Researcher: A loop proline, just after a glycine, marks this site on a CHRD domain-containing protein from Betaproteobacteria. The binder is a nanobody, numbered sequentially rather than by an antibody scheme.

The target is: MKTTAVLSAALLALAGCATVQDKMPDWMPGSGAIKVSLTGAEEVPPVNTQASGSGSFRVGSDGTISGSVTTKGVQGTMAHIHQGAKGANGPVIVPLAQSGDTYSVPAGRKLTEAQMQALKAGNLYVNVHSDRYKGGEVRAQLTP

The starting binder is: EVQLVESGGGLVQAGGSLRLSCVASGITISDDILAWYRQPPGNERDWVATIYGDETEYADSVKGRFTVSRDNAKNTLYLQMNSLEPEDTATYYCWDNAHDIWGQGTLVTVSS

Predicted starting complex, target first:
């Protein structure tokens, strides 16, 4: 079976299906985006709050991570990605940069191989902290 | 050569205290996320404490008893362990997130 080489995909993309995925809009199926919906009920211990958050992240095959979350009803002081299973707390691994109610991964950030395995196992989470809830007010696991 | 070297472990009676040190060489740790982990005998490595800037976080099992701190001038991470319990018996490791390196560990044994 002869496959005609599609050289036009060669923004060096021939070797990189990941390159195609990285350019897809977040809403498109197969985009590789990790959608999150942050709630107080997902915190450990659970937080009774009307606040919420939402967003998405992308993690490339080399561990490069990007994305952001936006909150509503949180007087947020900081936000992070942590390593921890659902129902458990764990260490900060990626601090997020705050701009208003949006918390974004800084440019150039990479996950380690161990952190990539934790992601695949559902053992990374994002949360947003507040003065009232210093351990976090709203949280979601990152589910690829 | 890049390395983290833990020290300060030993045998201590329940209710006692120890301070662990983790000295970094070949890298500067002042802006890094740094953590302590421990591995109890026959068990997996568990997270203990994390420091990043002025932020500190602790596992529930050690909150109020353990304090993580850093001395940037000495390029050293510390873990002050108070009110030690036999369940704290483990090999303690330090870890630097940015460089993904671990120390060799220091054994803490808490006797009843």
């Amino acid at each position: 079976m002869k496959t005609t080489a599609v050289l036009s995909a060669a923004l060096l993309a021939l070797a990189g299906c990941a390159t195609v995925q990285d350019k897809m809009p977040d809403w498109m199926p197969g985009s590789g985006a990790i959608k999150v919906s942050l709630t107080g009920a997902e915190e450990v211990p659970p937080v009774n709050t009307q606040a919420s958050g939402s967003g998405s992240f992308r993690v490339g095959s080399d561990g490069t991570i990007s994305g952001s979350v936006t909150t509503k009803g949180v007087q947020g002081t900081m936000a992070h990605i942590h390593q921890g299973a659902k129902g458990a707390n764990g260490p900060v691994i990626v601090p997020l940069a705050q701009s208003g109610d949006t918390y974004s991964v800084p440019a150039g950030r990479k996950l380690t191989e161990a952190q990539m395995q934790a992601l695949k196992a559902g053992n990374l989470y994002v949360n947003v902290h507040s003065d009232r809830y210093k351990g976090g007010e709203v949280r979601a696991q990152l589910t690829p | 050569e890049v390395q983290l070297v833990e020290s300060g472990g030993g045998l201590v009676q329940a209710g006692g205290s120890l301070r662990l040190s983790c000295v970094a060489s070949g890298i500067t740790i002042s802006d890094d996320i740094l953590a302590w982990y421990r591995q109890p005998p026959g068990n997996e490595r568990d997270w203990v404490a994390t420091i990043y800037g002025d932020e500190t976080e602790y596992a529930d099992s050690v909150k109020g008893r353990f304090t993580v701190s850093r001395d940037n001038a000495k390029n050293t991470l510390y873990l002050q362990m108070n009110s030690l319990e036999p369940e704290d018996t483990a090999t303690y490791y330090c870890w630097d997130n940015a460089h993904d390196i671990w120390g060799q560990g220091t054994l803490v044994t808490v006797s009843s």

Modeller: That proline is target P91, which meets binder W47 and T50. All structures and binding outcomes here are computational estimates, and none has been measured. Each variant is compared with the baseline, the best design so far.

Researcher: In CDR2, binder Y52 rests against target P95, a strand residue. Is binding better after Y52K, or not?

Modeller: It's predicted to be far worse. No reliable binding arrangement emerges. Aromatic rings stack well on proline, and a flexible, charged lysine is probably a poor substitute.

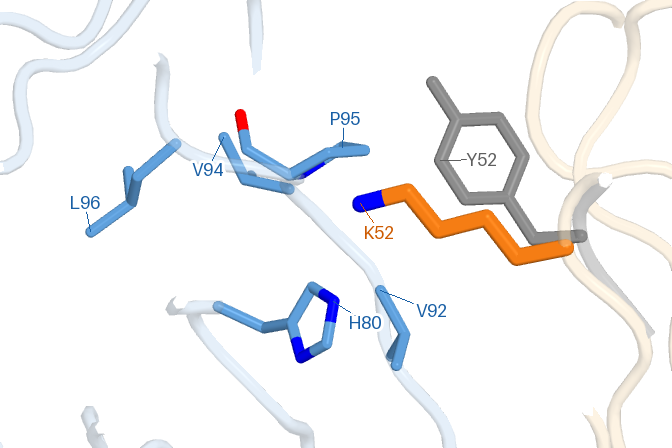
Y52K overlaid on the earlier pose, with the old side chain gray, the new one orange, and target residues including H80, V92 and P95 blue. The close-ups each come from a single predicted structure, whose polar contacts are dashed; the discussion ignores those that don't recur across predictions.

Researcher: Binder S30, in CDR1, has no consistent contact with the target. Is the effect of S30R on affinity positive, negative or null?

Modeller: About null, by prediction, so S30 stays. Arginine finds no lasting partner either, which may be why its size and charge matter little.

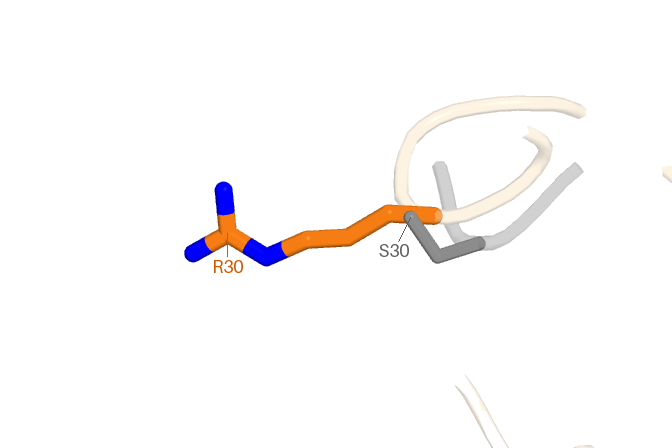
S30R, with no target residue near enough to draw.

Researcher: Binder N97, in CDR3, hydrogen-bonds to target Q115 and the backbone of target I93. Would N97E be a step backward?

Modeller: Yes, predicted binding worsens sharply, and the binder's placement becomes uncertain. Asparagine's amide can donate hydrogen bonds as well as accept them. Glutamate's longer, charged side chain only accepts, so it probably cannot serve the same partners.

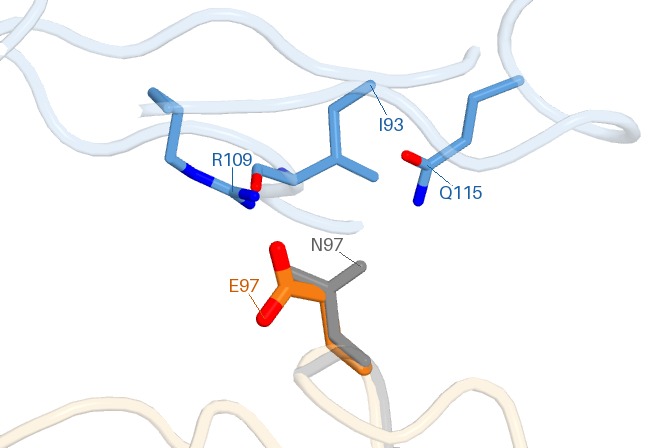
N97E overlaid on the earlier pose, beside target I93, R109 and Q115.

Researcher: Binder I33 in CDR1 lies against target V92, I93 and P95, binder T50 in CDR2 against target P91, and binder D100 in CDR3 against target T112. Does I33W/T50I/D100S enhance binding?

Modeller: No, it greatly reduces predicted binding and leaves no dependable pose. Tryptophan may be too bulky for that hydrophobic patch, but the three swaps can't be judged separately.

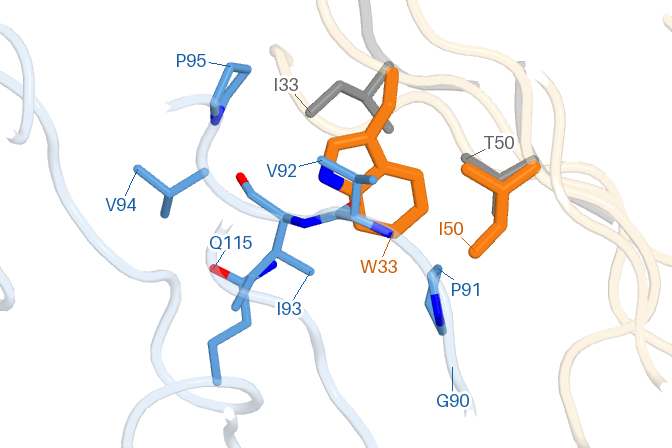
I33W and T50I overlaid on the earlier pose, along target G90 through P95.

Researcher: Back to the binder tyrosine on target P95. Is Y52M worth synthesizing for tighter binding?

Modeller: No, it's expected to bind worse. Methionine reaches target H80, V92 and P95, but binder E55 loses its hydrogen bond to H80. Taken with the lysine result, this suggests that a flexible chain, even a hydrophobic one, doesn't replace the flat ring.

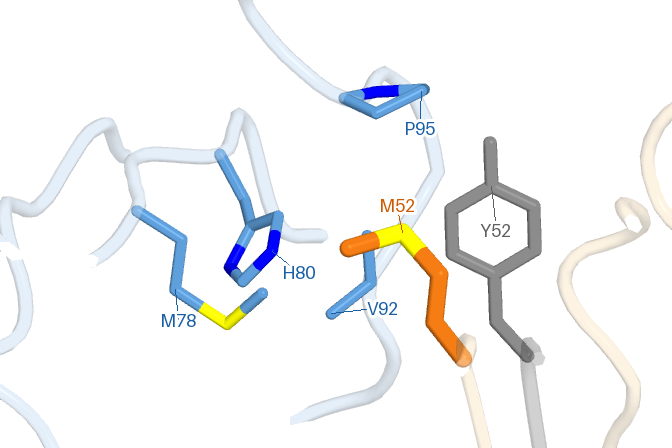
Y52M with target M78, H80, V92 and P95.

Researcher: I33L keeps a hydrophobic side chain where the binder meets target V92, I93 and P95. Is it worse at binding than the baseline?

Modeller: Yes, far worse in the prediction, with no convincing placement. Leucine is the same size as isoleucine but branches farther from the backbone, so the fit seems to depend on shape.

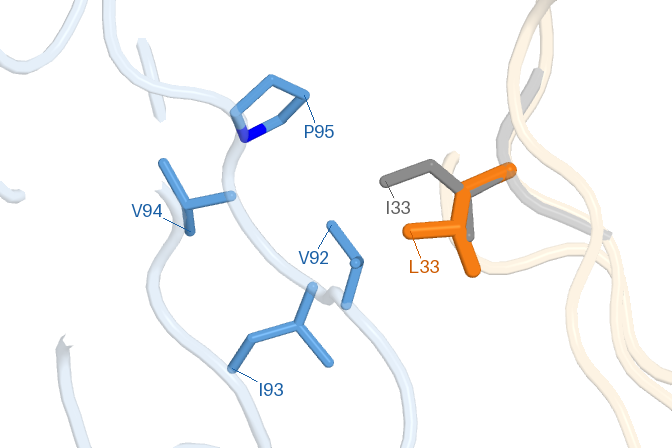
I33L overlaid on the earlier pose, beside target V92, I93 and P95.

Researcher: Binder E57, in CDR2, hydrogen-bonds to the backbone of target V92. Is binding better after E57N?

Modeller: No, it's computed to be much worse, and the pose is unreliable. Glutamate is a good acceptor for a backbone NH, and the shorter, neutral asparagine may not reach it.

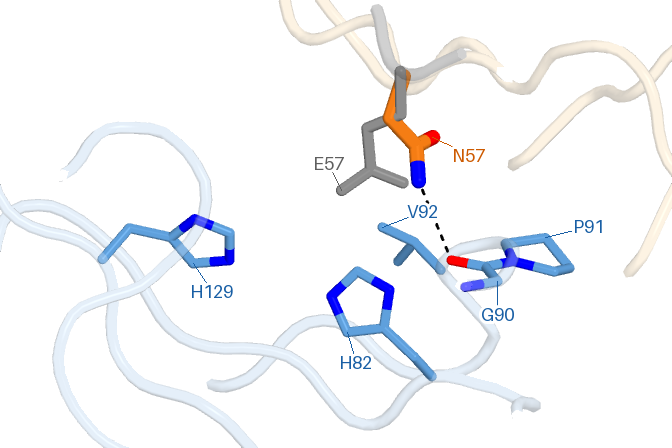
E57N with target H82, P91, V92 and H129.

Researcher: Binder E55, also in CDR2, touches target M78 besides bonding to target H80. Binder T50 and D100 still meet target P91 and T112. Is the effect of T50N/E55P/D100N positive, negative or null?

Modeller: Strongly negative, as modelled, with no trustworthy complex. Proline could distort CDR2, or asparagine could be too polar against target P91, but no single swap can be blamed.

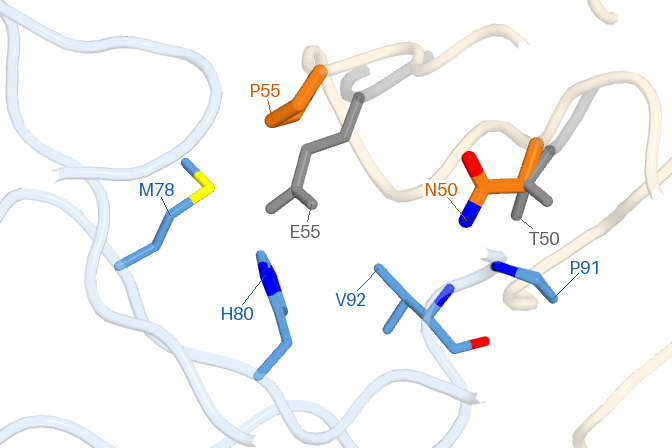
T50N and E55P with target M78, H80, P91 and V92.

Researcher: E55F changes only that glutamate, the partner of target M78 and H80. Would it be a step backward?

Modeller: No, a predicted step forward, and it becomes the baseline. The hydrogen bond goes, but the ring settles against target M78, H80, V92 and H129. Methionine, valine and histidine all offer surfaces that suit an aromatic ring, which probably outweighs the loss.

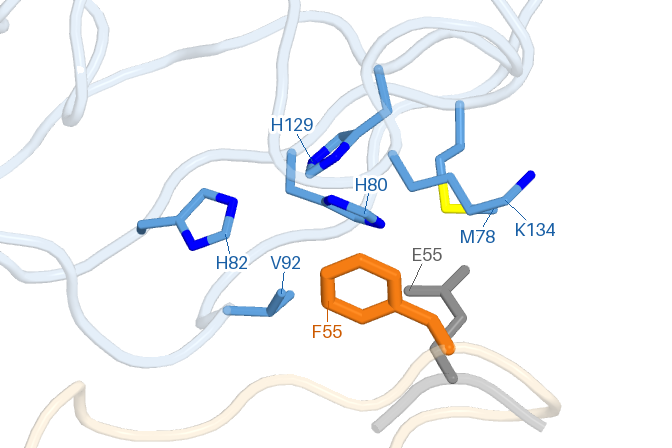
E55F with target M78, H80, V92 and H129.

Researcher: In this baseline, binder T50 only grazes target P91 and V92. Does T50E enhance binding?

Modeller: No, predicted binding falls steeply, and no clear pose remains. Light contact needn't mean spare room: glutamate likely forces a longer, charged group against nonpolar residues.

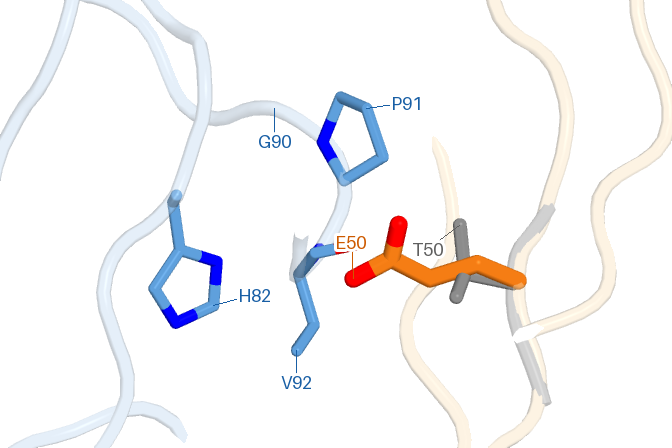
T50E overlaid on the earlier pose, near target H82, P91 and V92.

Researcher: I29V/F55E/A98S gives up the ring on target M78, H80, V92 and H129. It also changes binder I29 in CDR1 and A98 in CDR3, neither in steady contact. Is it worth synthesizing?

Modeller: Yes, likely worth it: predicted binding improves, and this is the new baseline. Binder E55 regains its original contacts, V29 has no regular partner, and S98 brushes target T112. Binder W95 now leans on target P91, and binder N97 on target I93. Restoring glutamate alone would just recreate the starting design, so the gain points to I29V, A98S or both, perhaps through how the loops sit.

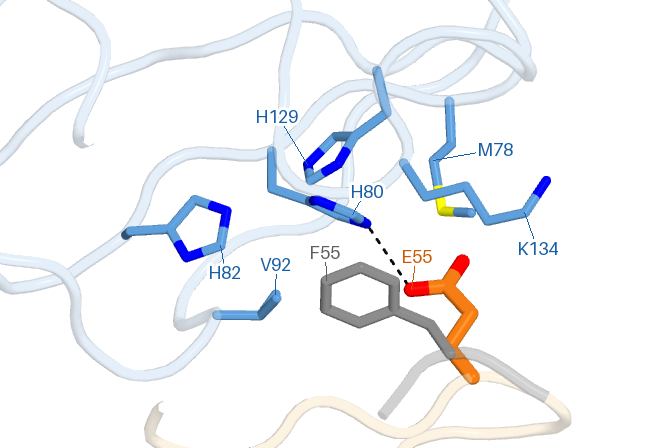
F55E with target M78, H80, V92 and H129.

Researcher: Binder E55 now meets target M78 and H80, binder N97 holds target I93 and Q115, and binder D100 touches target T112. Is E55Q/N97T/D100E worse than the baseline?

Modeller: Yes, far worse by prediction. Binder Q55 moves to target K134, and binder E100 forms a salt bridge with target R109. Binder T97 makes only glancing contacts, without the hydrogen bonds, and binder W95 leaves target P91. The binder appears to shift. Losing its N97 is a plausible cause, though this variant doesn't isolate it.

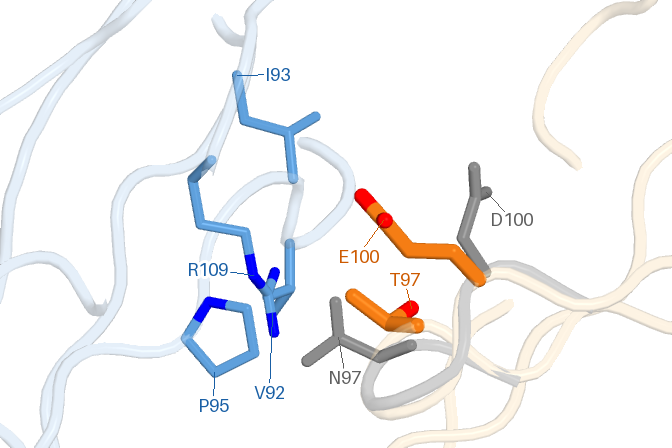
N97T and D100E near target I93, P95 and R109, with the old binder overlaid on the new pose.

Researcher: Binder D100 has only target T112 as a partner. Is binding better after D100Y, or not?

Modeller: Not better; the prediction is about unchanged, so aspartate stays. Tyrosine hydrogen-bonds to target Q83 and lies against target T112, A114 and Q115, while binder Y37 picks up target P91. The added contacts don't explain the lack of gain.

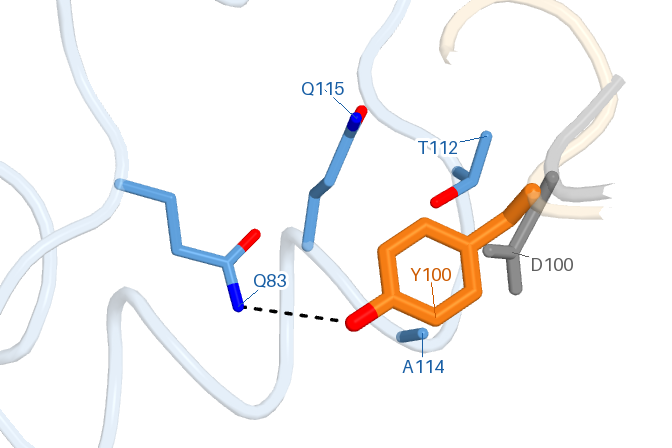
D100Y with target Q83, T112, A114 and Q115.

Researcher: And D100T, at the same spot beside target T112: positive, negative or null?

Modeller: Strongly positive for predicted affinity, making it the baseline. Threonine hydrogen-bonds to target T112 and fits against it and the target's helical A114 and Q115. Binder N97 adds a backbone hydrogen bond to target Q115, and binder Y37 meets target P91. Since tyrosine also touches those residues, the advantage may lie in a compact side chain whose hydroxyl helps seat CDR3.

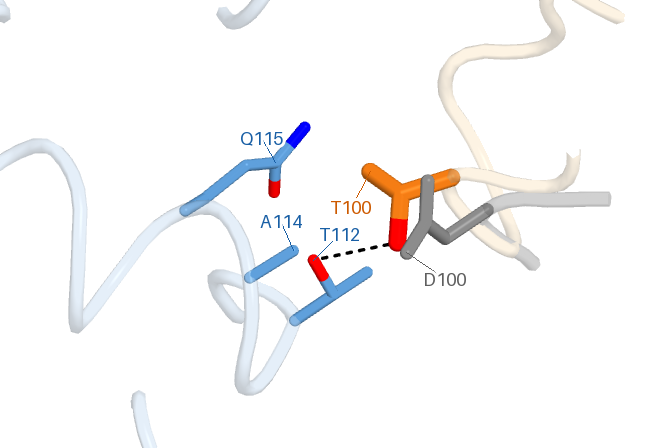
D100T with target T112, A114 and Q115.

Researcher: Binder I33 still covers target V92, I93 and P95, binder E55 touches target M78, and binder S98 skims target T112. Would I33N/E55D/S98K be a step backward?

Modeller: Yes, modelled binding worsens greatly, with no credible pose. A polar residue on the hydrophobic patch is a reasonable suspect, given how poorly even I33L fares, but the other swaps may contribute.

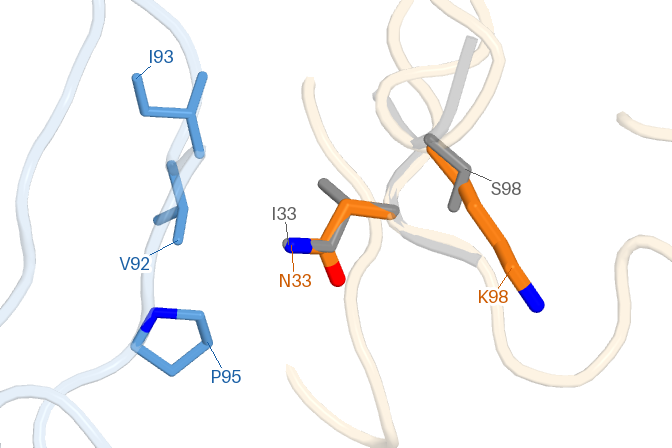
I33N and S98K overlaid on the earlier pose, with target V92, I93 and P95.

Researcher: Binder T100 bonds to target T112 and nestles against target A114 and Q115. Does T100E enhance binding?

Modeller: No, it sharply reduces predicted binding. Glutamate still touches target T112 and A114, but loses the hydrogen bond and the contact with target Q115. Binder N97 loses its backbone bond to Q115 too. That fits a preference for a short, neutral hydrogen-bonding group.

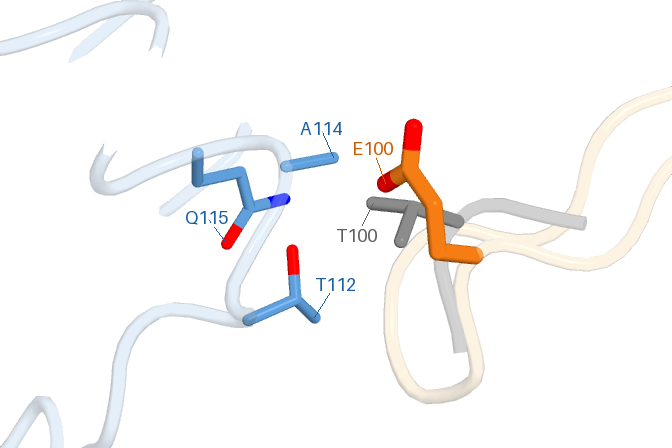
T100E with target T112, A114 and Q115.

Researcher: Binder A35, at the end of CDR1, makes faint contact with target P91. Is A35V worth synthesizing for tighter binding?

Modeller: No, it's expected to bind far worse. Valine's contact is just as faint, while binder Y37, T50 and W95 all lose their hold on target P91. The extra bulk probably keeps the proline from settling among them.

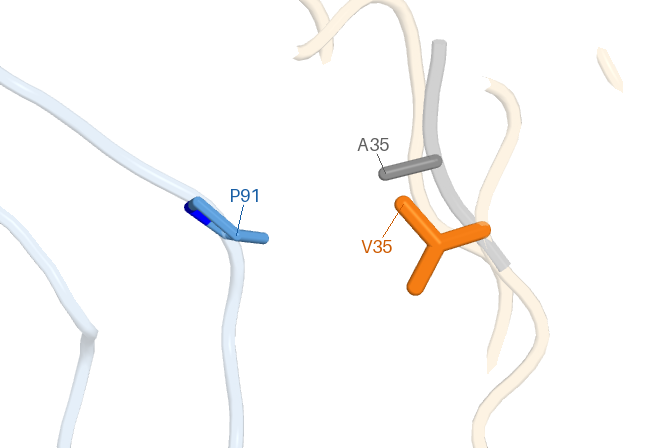
A35V with target P91.

Researcher: Which design is best overall?

Modeller: The one carrying I29V/A98S/D100T. It is predicted to bind far better than the start, and its interface is modelled with confidence.

Its sequence is: EVQLVESGGGLVQAGGSLRLSCVASGITVSDDILAWYRQPPGNERDWVATIYGDETEYADSVKGRFTVSRDNAKNTLYLQMNSLEPEDTATYYCWDNSHTIWGQGTLVTVSS

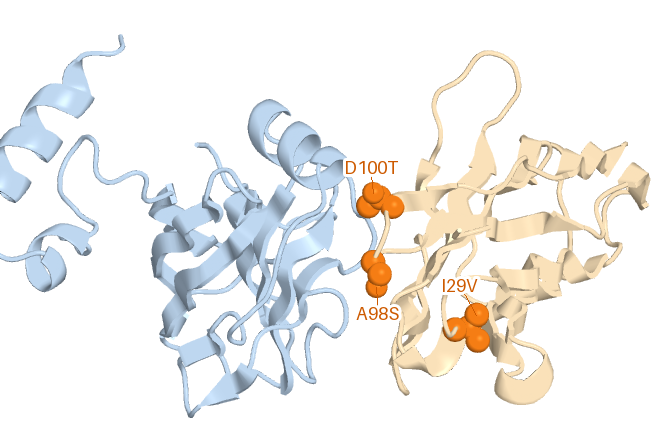
The final complex, with the target pale blue, the binder pale orange, and side chains that differ from the start as orange spheres.

Researcher: What does this target want from a binder?

Modeller: The predictions favor a close fit along target N89 through P95. Binder Y37, W47, T50 and W95 surround target P91, with a small alanine at binder position 35 apparently leaving it room. The patch around target P95 favors isoleucine's shape at binder position 33 and a ring at 52. Binder E57 and N97 are worth keeping, probably for their hydrogen bonds to the target backbone.

Beside target T112 and the helix, the predictions favor a small, neutral threonine at binder position 100. Binder position 55 accepts glutamate or phenylalanine; the ring helps on its own but is untested with the final swaps. Binder V29 and S98 are supported only as a pair.

They argue against bulk at binder position 35, new charge at 50, 52 or 97, glutamate at 100, and even a change of branching at 33. Extra contacts alone don't ensure better predicted binding.